The target was the ferrous iron transporter FeoA-like domain-containing protein from Methanocalculus.

Target sequence: MSPPDPLPIPLDTVITGEKARVVSVRAKGQLRKRLLEMGIIPGAIIESIRVAPLGDPVEFRVKGYNLSIRKGDASCIEVVMEVE

Starting nanobody, numbered sequentially along the chain: QVKLQESGGGLVQPGGSLRLSCASSVPLYRIAQMGWYRQAPGKQRELVAGINRVGGTKYADSVKGRFTISRDDAKNTVFLQMNSLTTEDTAVYYCNAFLSISGKAGDYWGQGTQVTVSS

Computed backbone of the complex, before any changes:
């Protein structure tokens, strides 16, 4: 049985331990440039690793590197949930 | 493991309504997407409706405007309100939970509940 086709969600709503695939980056200006340079581009696989004790920022893994992204910035990244 | 328990199926006349429920053994926020699928005799299982963690929904074209998926996080339950039923809606309806958490990733299914629309 094939998995359902997941609806996209903002990256800041991905919970610890989940993997997602980037579908779009809606950030502008320098934030957009930084996100793209860090490998946050359509098709990239992102894993949520942990949330800081105060609930922000969130640490993610992209291409073998860990990155901390504030939830406000992560909300600009649209993803679909991934199995593996 | 995630366990799903469907209820609310039964026999109904054309034009009638039913509300299906799917209770989850885990909090709904841990589930990336939940949905309802159906399978009629001799047909492939098809998506009926889906709802994600942030309340986004999608529907099969054949049920748009007649069916509504919703969730109650306090009850760990997803619902399918089915209105204006026709004989073409007769099927076994299955609840699905799609998880993306490492170690538990995949689809989890309920046992199904029969919906029969007949005069």
């Amino acid at each position: 049985m094939s998995p359902p086709d997941p609806l996209p969600i903002p990256l800041d709503t991905v919970i610890t331990g989940e993997k997602a695939r980037v579908v779009s980056v809606r950030a502008k200006g320098q934030l957009r440039k930084r996100l793209l340079e860090m490998g946050i581009i359509p098709g990239a696989i992102i894993e949520s690793i942990r949330v800081a004790p105060l609930g922000d920022p969130v640490e993610f893994r992209v291409k073998g590197y860990n990155l901390s992204i504030r939830k406000g910035d992560a909300s600009c990244i649209e993803v679909v949930m991934e199995v593996e | 493991q995630v366990k799903l328990q469907e209820s609310g199926g039964g026999l109904v006349q054309p034009g009638g309504s039913l509300r299906l429920s799917c209770a989850s053994s885990v909090p709904l926020y841990r589930i990336a997407q939940m949905g309802w699928y159906r399978q009629a005799p001799g047909k492939q299982r098809e998506l009926v409706a889906g709802i994600n963690r942030v309340g986004g929904t999608k529907y099969a074209d054949s049920v748009k405007g007649r069916f509504t998926i919703s969730r109650d996080d306090a009850k760990n339950t997803v619902f399918l309100q089915m209105n204006s039923l026709t004989t073409e809606d007769t099927a076994v309806y299955y609840c699905n939970a799609f998880l993306s958490i490492s170690g538990k990733a995949g689809d989890y299914w309920g046992q199904g509940t029969q919906v029969t629309v007949s005069s």

All structures and effects came from comparing computed models of the complex, and none was measured.

Once N52D, G56F and F98Y were introduced into the starting nanobody, the predicted interaction weakened sharply, and no reliable pose emerged. In CDR2, N52 had rested against the target's L7 and I9, while G56 only grazed L7. In CDR3, F98 had lain among the target's P4, P6, M81 and V83. A charge or hydroxyl may have suited these nonpolar surroundings poorly, but the substitutions could not be separated.

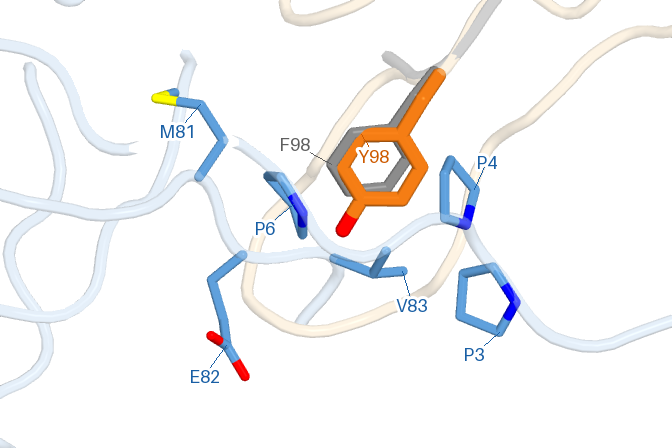
F98Y overlaid on the earlier pose near target P4, P6, M81 and V83, with the old side chain gray, the new one orange and target residues blue. Dashes in these pictures mark polar contacts in a single prediction; the discussion ignores those that don't recur across predictions.

Predicted affinity after N52D, R53L and D107Q was greatly reduced from the start, again without a dependable pose. The binder's R53, in CDR2, had formed a salt bridge with target E18, hydrogen-bonded to the T13 backbone and leaned on I15. Leucine could supply neither polar interaction. D107, in CDR3, had sat against the target's P3 and P4.

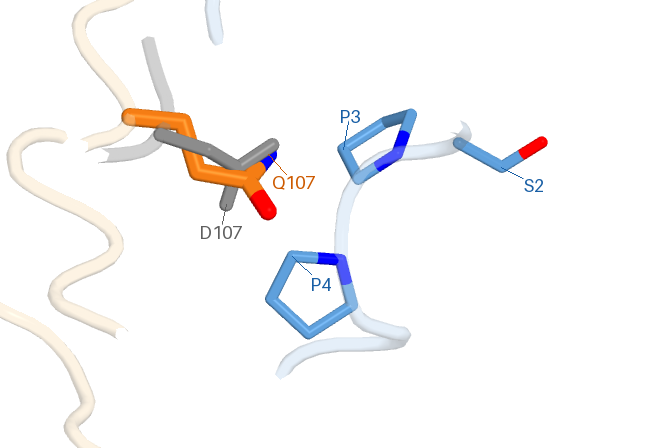
D107Q overlaid on the earlier pose near target S2, P3 and P4.

The Q33N, R53V and F98R variant's modelled affinity fell far below the starting design's, and its placement was uncertain. Q33, in CDR1, had touched target P6 and hydrogen-bonded to the L7 backbone, a reach that the shorter asparagine might lack. Valine removed the charge facing target E18, while arginine brought one to a nonpolar patch.

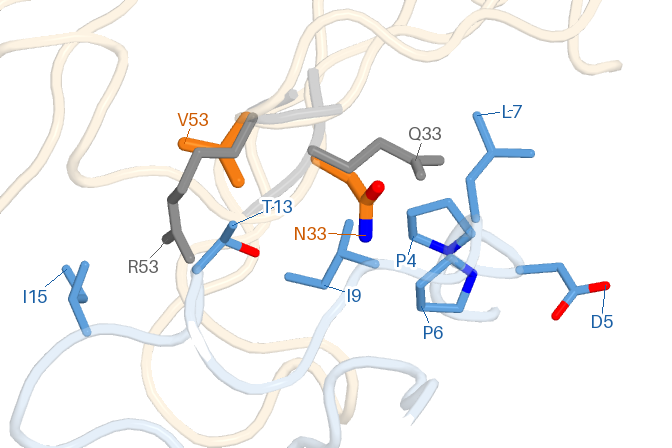
R53V and Q33N overlaid on the earlier pose near target P6, L7, T13 and I15.

N52Y with K58L was a large predicted loss for binding relative to the start, leaving no trustworthy pose. K58, in CDR2, had contacted target L7 and donated a hydrogen bond to the D5 backbone, which a leucine side chain could not do. Tyrosine may also have been too long for the space beside target L7 and I9.

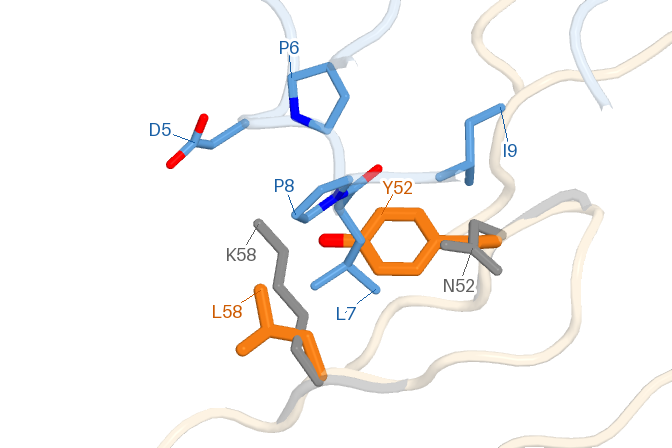
N52Y and K58L overlaid on the earlier pose near target D5, L7 and I9.

For R30Y, Q33E and F98V, the computation gave much weaker binding than the start and no settled pose. R30, in CDR1, had only brushed target I15 and E18. Glutamate lacked the hydrogen-bond donor of Q33, and valine offered less surface than F98 to the target's prolines, so either might have mattered.

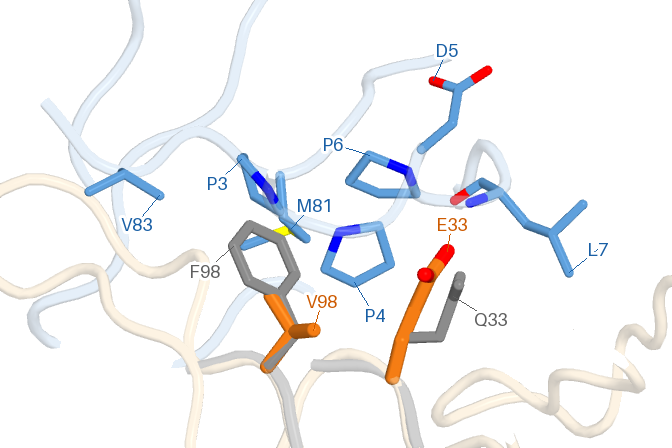
F98V and Q33E overlaid on the earlier pose near target P4, P6, L7 and V83.

Once S102N and D107N were introduced into CDR3, the predicted interaction strengthened, and this became the best design so far. N107 kept contact with target P4 and hydrogen-bonded to the S2 backbone, plausibly helped by its neutral amide. The binder's Q33 and Y37 gained hydrogen bonds to target D5. The gain came even though position 102 lost its backbone bond to target G17 and the binder's S100 lost its bonds to the K19 and E82 backbones.

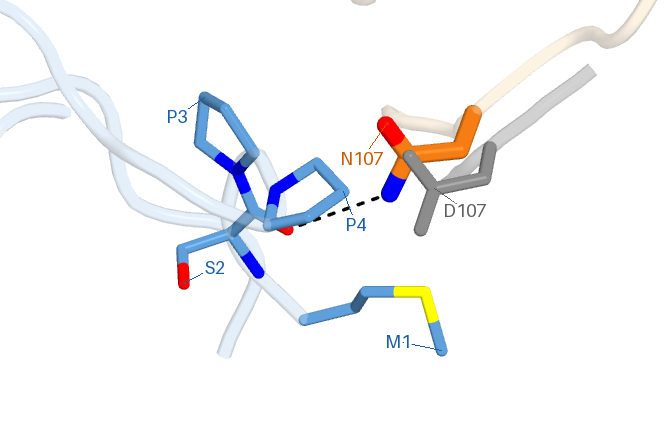
D107N beside target M1, S2, P3 and P4.

Computed affinity after Q33E and G106R was much reduced from that new best. Q33 had touched target P3, P6 and L7 and bonded to the backbones of D5 and L7, whereas E33 kept only the L7 contacts. The binder's Y37 also lost its bond to D5. Placing an acid near that target aspartate was a plausible cause, since position 106 made no lasting contact before or after.

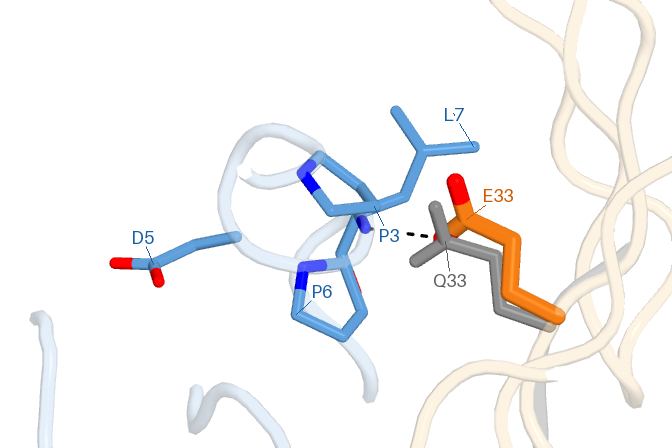
Q33E beside target P3, D5, P6 and L7.

The N52S and R53S variant's predicted affinity dropped far below the best design so far, and no convincing pose remained. N52 had by now added a hydrogen bond to the target's P8 backbone. Two short serines probably could not span the gaps that N52 and R53 had bridged, and neither could form a salt bridge with target E18.

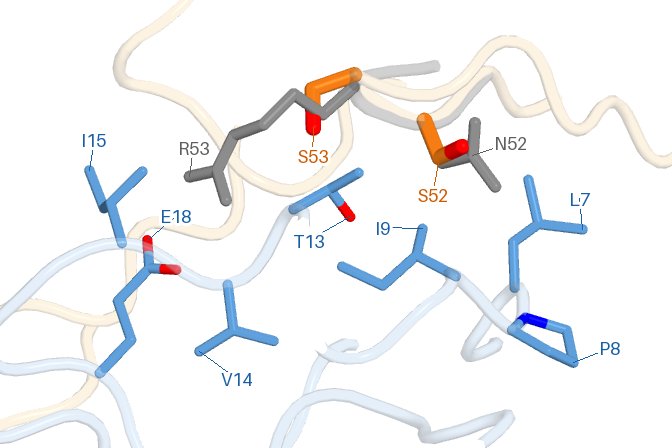
R53S and N52S overlaid on the earlier pose near target P8, I9, T13 and E18.

Together, K58R, F98L and K104L were roughly binding-neutral in the prediction and were not carried forward. R58 kept contact with target L7 and added a bond to the D5 backbone, while the binder's Q33 and Y37 lost theirs to D5. L98 retained target V83 and exchanged S2, P3 and M81 for P6. Position 104, in CDR3, had no lasting contact either way. The gains and losses may have cancelled.

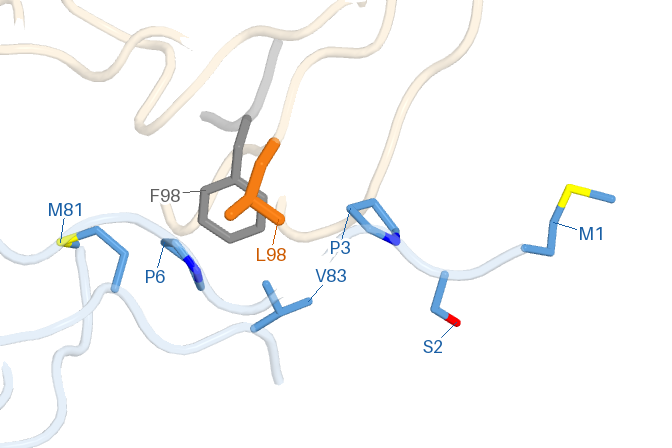
F98L beside target S2, P3, P6, M81 and V83.

For N52H, V54I and F98W, the computation gave much tighter binding, and this became the best design so far, retaining N102 and N107. H52 left target L7 and P8 to lie against I9, P10 and T13, while I54 kept valine's contact with T13. W98 met target P3, P6 and V83, its broad ring a plausible match for proline surfaces. The pose shifted, bringing framework residues R45 and Y94 onto target M1 and framework L47 onto L7, as Q33 and Y37 gave up their bonds to target D5. No single substitution could be credited.

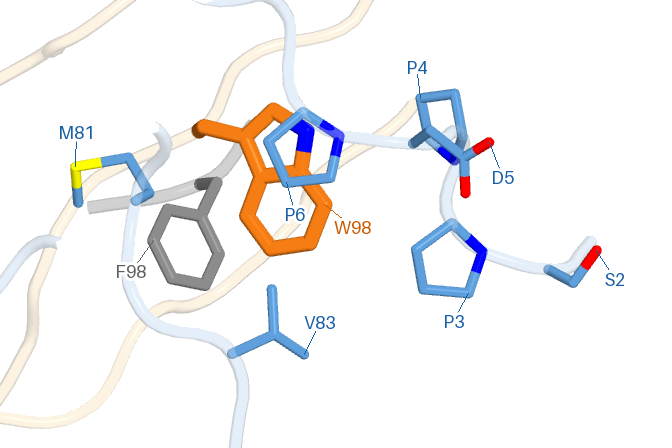
F98W beside target P3, P6, M81 and V83.

Once R53K and K104R were introduced into that design, the predicted interaction weakened greatly, and the pose became unreliable. Both substitutions preserved charge, and K104 had scarcely reached target E84. This suggested that charge alone was insufficient at position 53, where arginine's branched tip may have served target E18 and the T13 backbone at once.

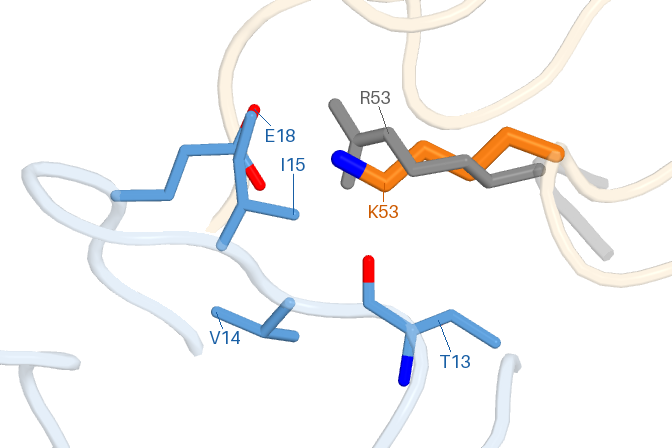
R53K overlaid on the earlier pose near target T13, I15 and E18.

Expected affinity after G50S and N107S was reduced relative to the best design so far. Position 50, in CDR2, still only grazed target L7, and S107 touched P3 as asparagine had. The binder's Q33 lost target P6 while W98 gained P4. These small changes did not clearly explain the decline.

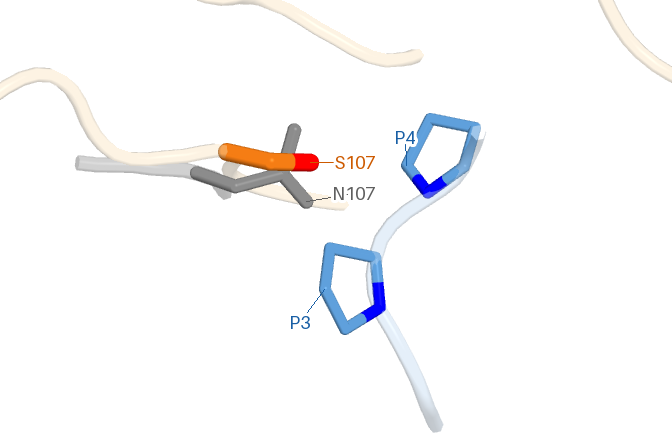
N107S beside target P3 and P4.

The G103K, K104E and A105G variant's modelled affinity decreased steeply from the best design so far, with no credible pose. In this stretch of CDR3, A105 had rested on target V83, while G103 and K104 only skimmed G17 and E84. Losing alanine's methyl group, placing an acid near target E84 or altering the loop's flexibility could each have contributed.

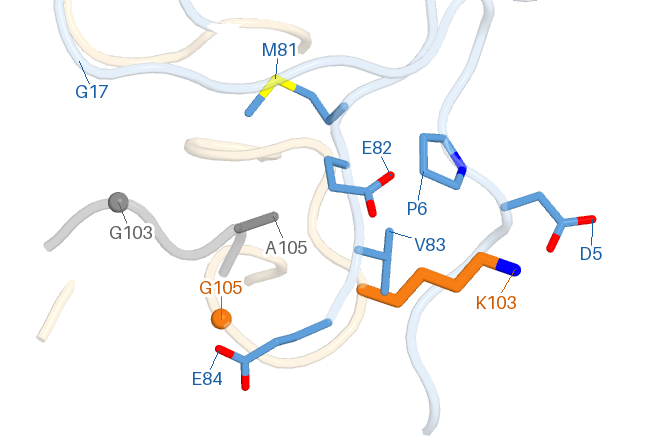
A105G and G103K overlaid on the earlier pose near target G17, V83 and E84.

Y29M with R53P was a large computed loss against the best design so far, and the binder could not be placed with confidence. Y29, in CDR1, had made only glancing contact with target I15. Proline seemed the likelier cause, because it removed arginine's polar links to target T13 and E18 and could constrain the CDR2 backbone.

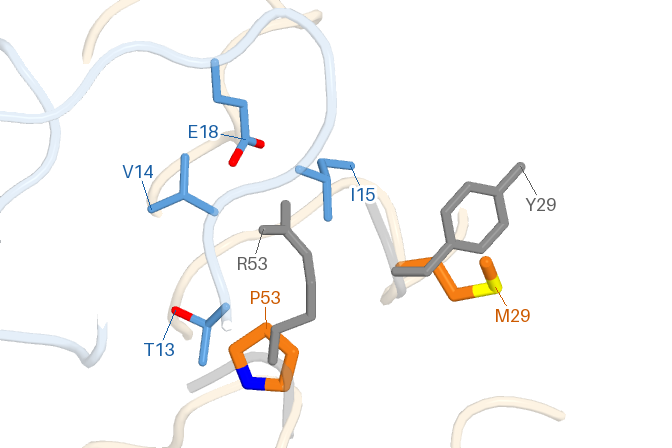
R53P and Y29M overlaid on the earlier pose near target T13, I15 and E18.

For R53V, K104Q and N107V, the computation gave far weaker binding than the best design so far and an uncertain pose. N107 had rested on target P3, and K104 had been peripheral. Valine at position 53 again offered nothing to pair with target E18, although the accompanying substitutions prevented a firm attribution.

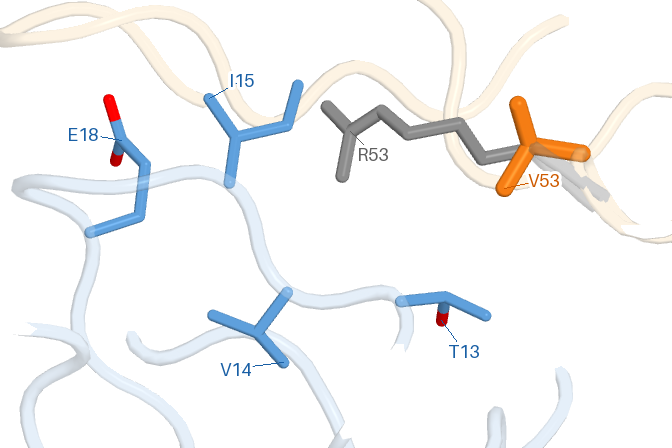
R53V beside target T13, I15 and E18.

Once H52N, W98F and N107D restored three starting residues, the predicted interaction became much weaker than in the best design so far. The pose moved, and the framework contacts of R45 and Y94 with target M1 and of L47 with L7 disappeared. N52 bonded to the target's L7 and P8 backbones but lacked histidine's contacts with P10 and T13. F98 left target P6, and D107 only grazed P3 and P4. Regained hydrogen bonds to target D5 did not compensate, and the retained I54 and N102 were evidently insufficient by themselves.

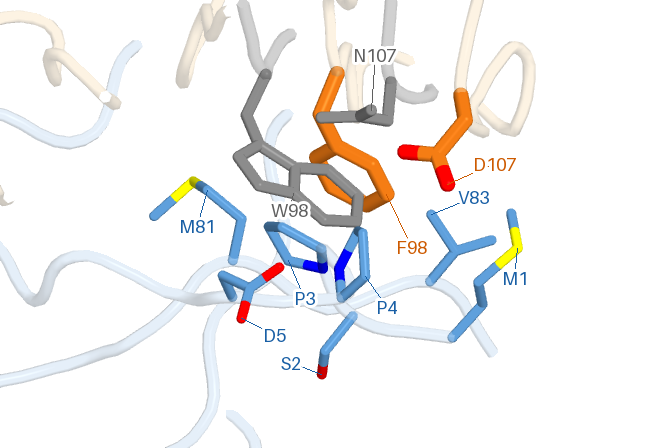
W98F and N107D beside target M1, S2, P3, P4 and V83.

Predicted affinity after Q33A, S100Y and A105P was greatly reduced from the best design so far. In CDR3, Y100 pressed on target E18 and M81, which serine had only brushed, and bonded to the K19 backbone. However, A33 lost both target P6 and the bond to L7, and P105 held V83 only loosely. The pose shifted, and the binder's Y94, N96 and W98 lost target M1, P4 and P6, respectively. A looser hold on the target's N-terminus may have outweighed the new contacts.

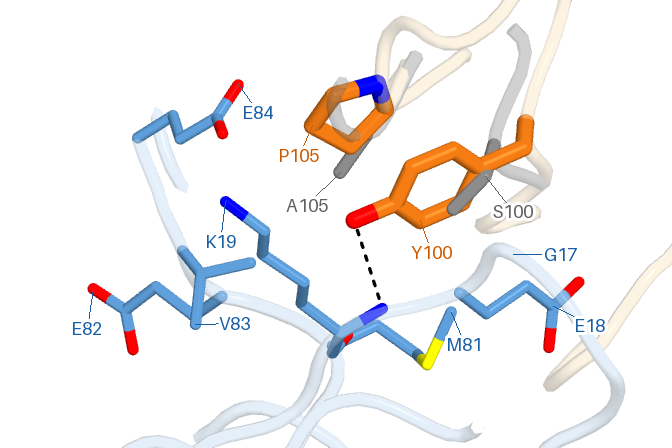
S100Y and A105P beside target E18, K19, M81 and V83.

The Y29D, S100Y and G103R variant's computed affinity decreased from the best design so far. Y100 again lay against target E18 and M81, and the binder's W98 gained M81. D29 lost tyrosine's faint contact with target I15, while R103 only skimmed G17 and E47. The contacts did not account for the loss.

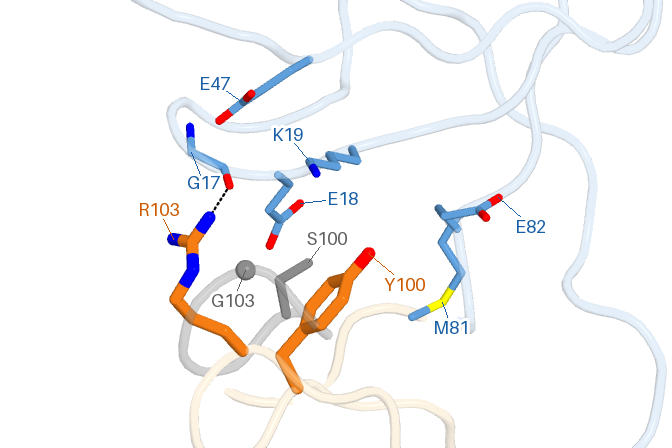
S100Y and G103R beside target G17, E18, E47 and M81.

The best design overall carried N52H, V54I, F98W, S102N and D107N. Its predicted binding was far stronger than the starting design's, and its interface was modelled with confidence.

Final sequence: QVKLQESGGGLVQPGGSLRLSCASSVPLYRIAQMGWYRQAPGKQRELVAGIHRIGGTKYADSVKGRFTISRDDAKNTVFLQMNSLTTEDTAVYYCNAWLSINGKAGNYWGQGTQVTVSS

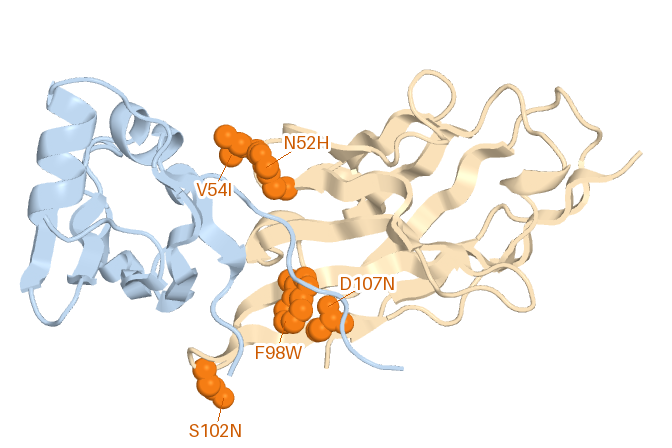
The final complex, with the target pale blue, the binder pale orange and side chains differing from the start as orange spheres.

The predictions favored a binder that cradled the target's proline-rich N-terminal loop. That meant a broad nonpolar side chain, tryptophan, at position 98 against target P3, P6 and V83, a neutral asparagine at 107 beside P3, and glutamine at 33 bonding to the L7 backbone. Framework residues R45, Y94 and W109 covered target M1, Y37 met P4, and L47 met L7. In CDR2, the predictions favored histidine at 52 against target I9, P10 and T13, an aliphatic residue at 54 on T13, and arginine at 53 for E18 and the T13 backbone. Small alanines at 32 and 105 rested on target M81 and V83.

The predictions disfavored every design that replaced R53 or Q33, as well as those with an acid at 52, a tyrosine at 100 or a return to aspartate at 107. Because substitutions always came in groups, these preferences remained inferences, with the most repeated support for keeping R53.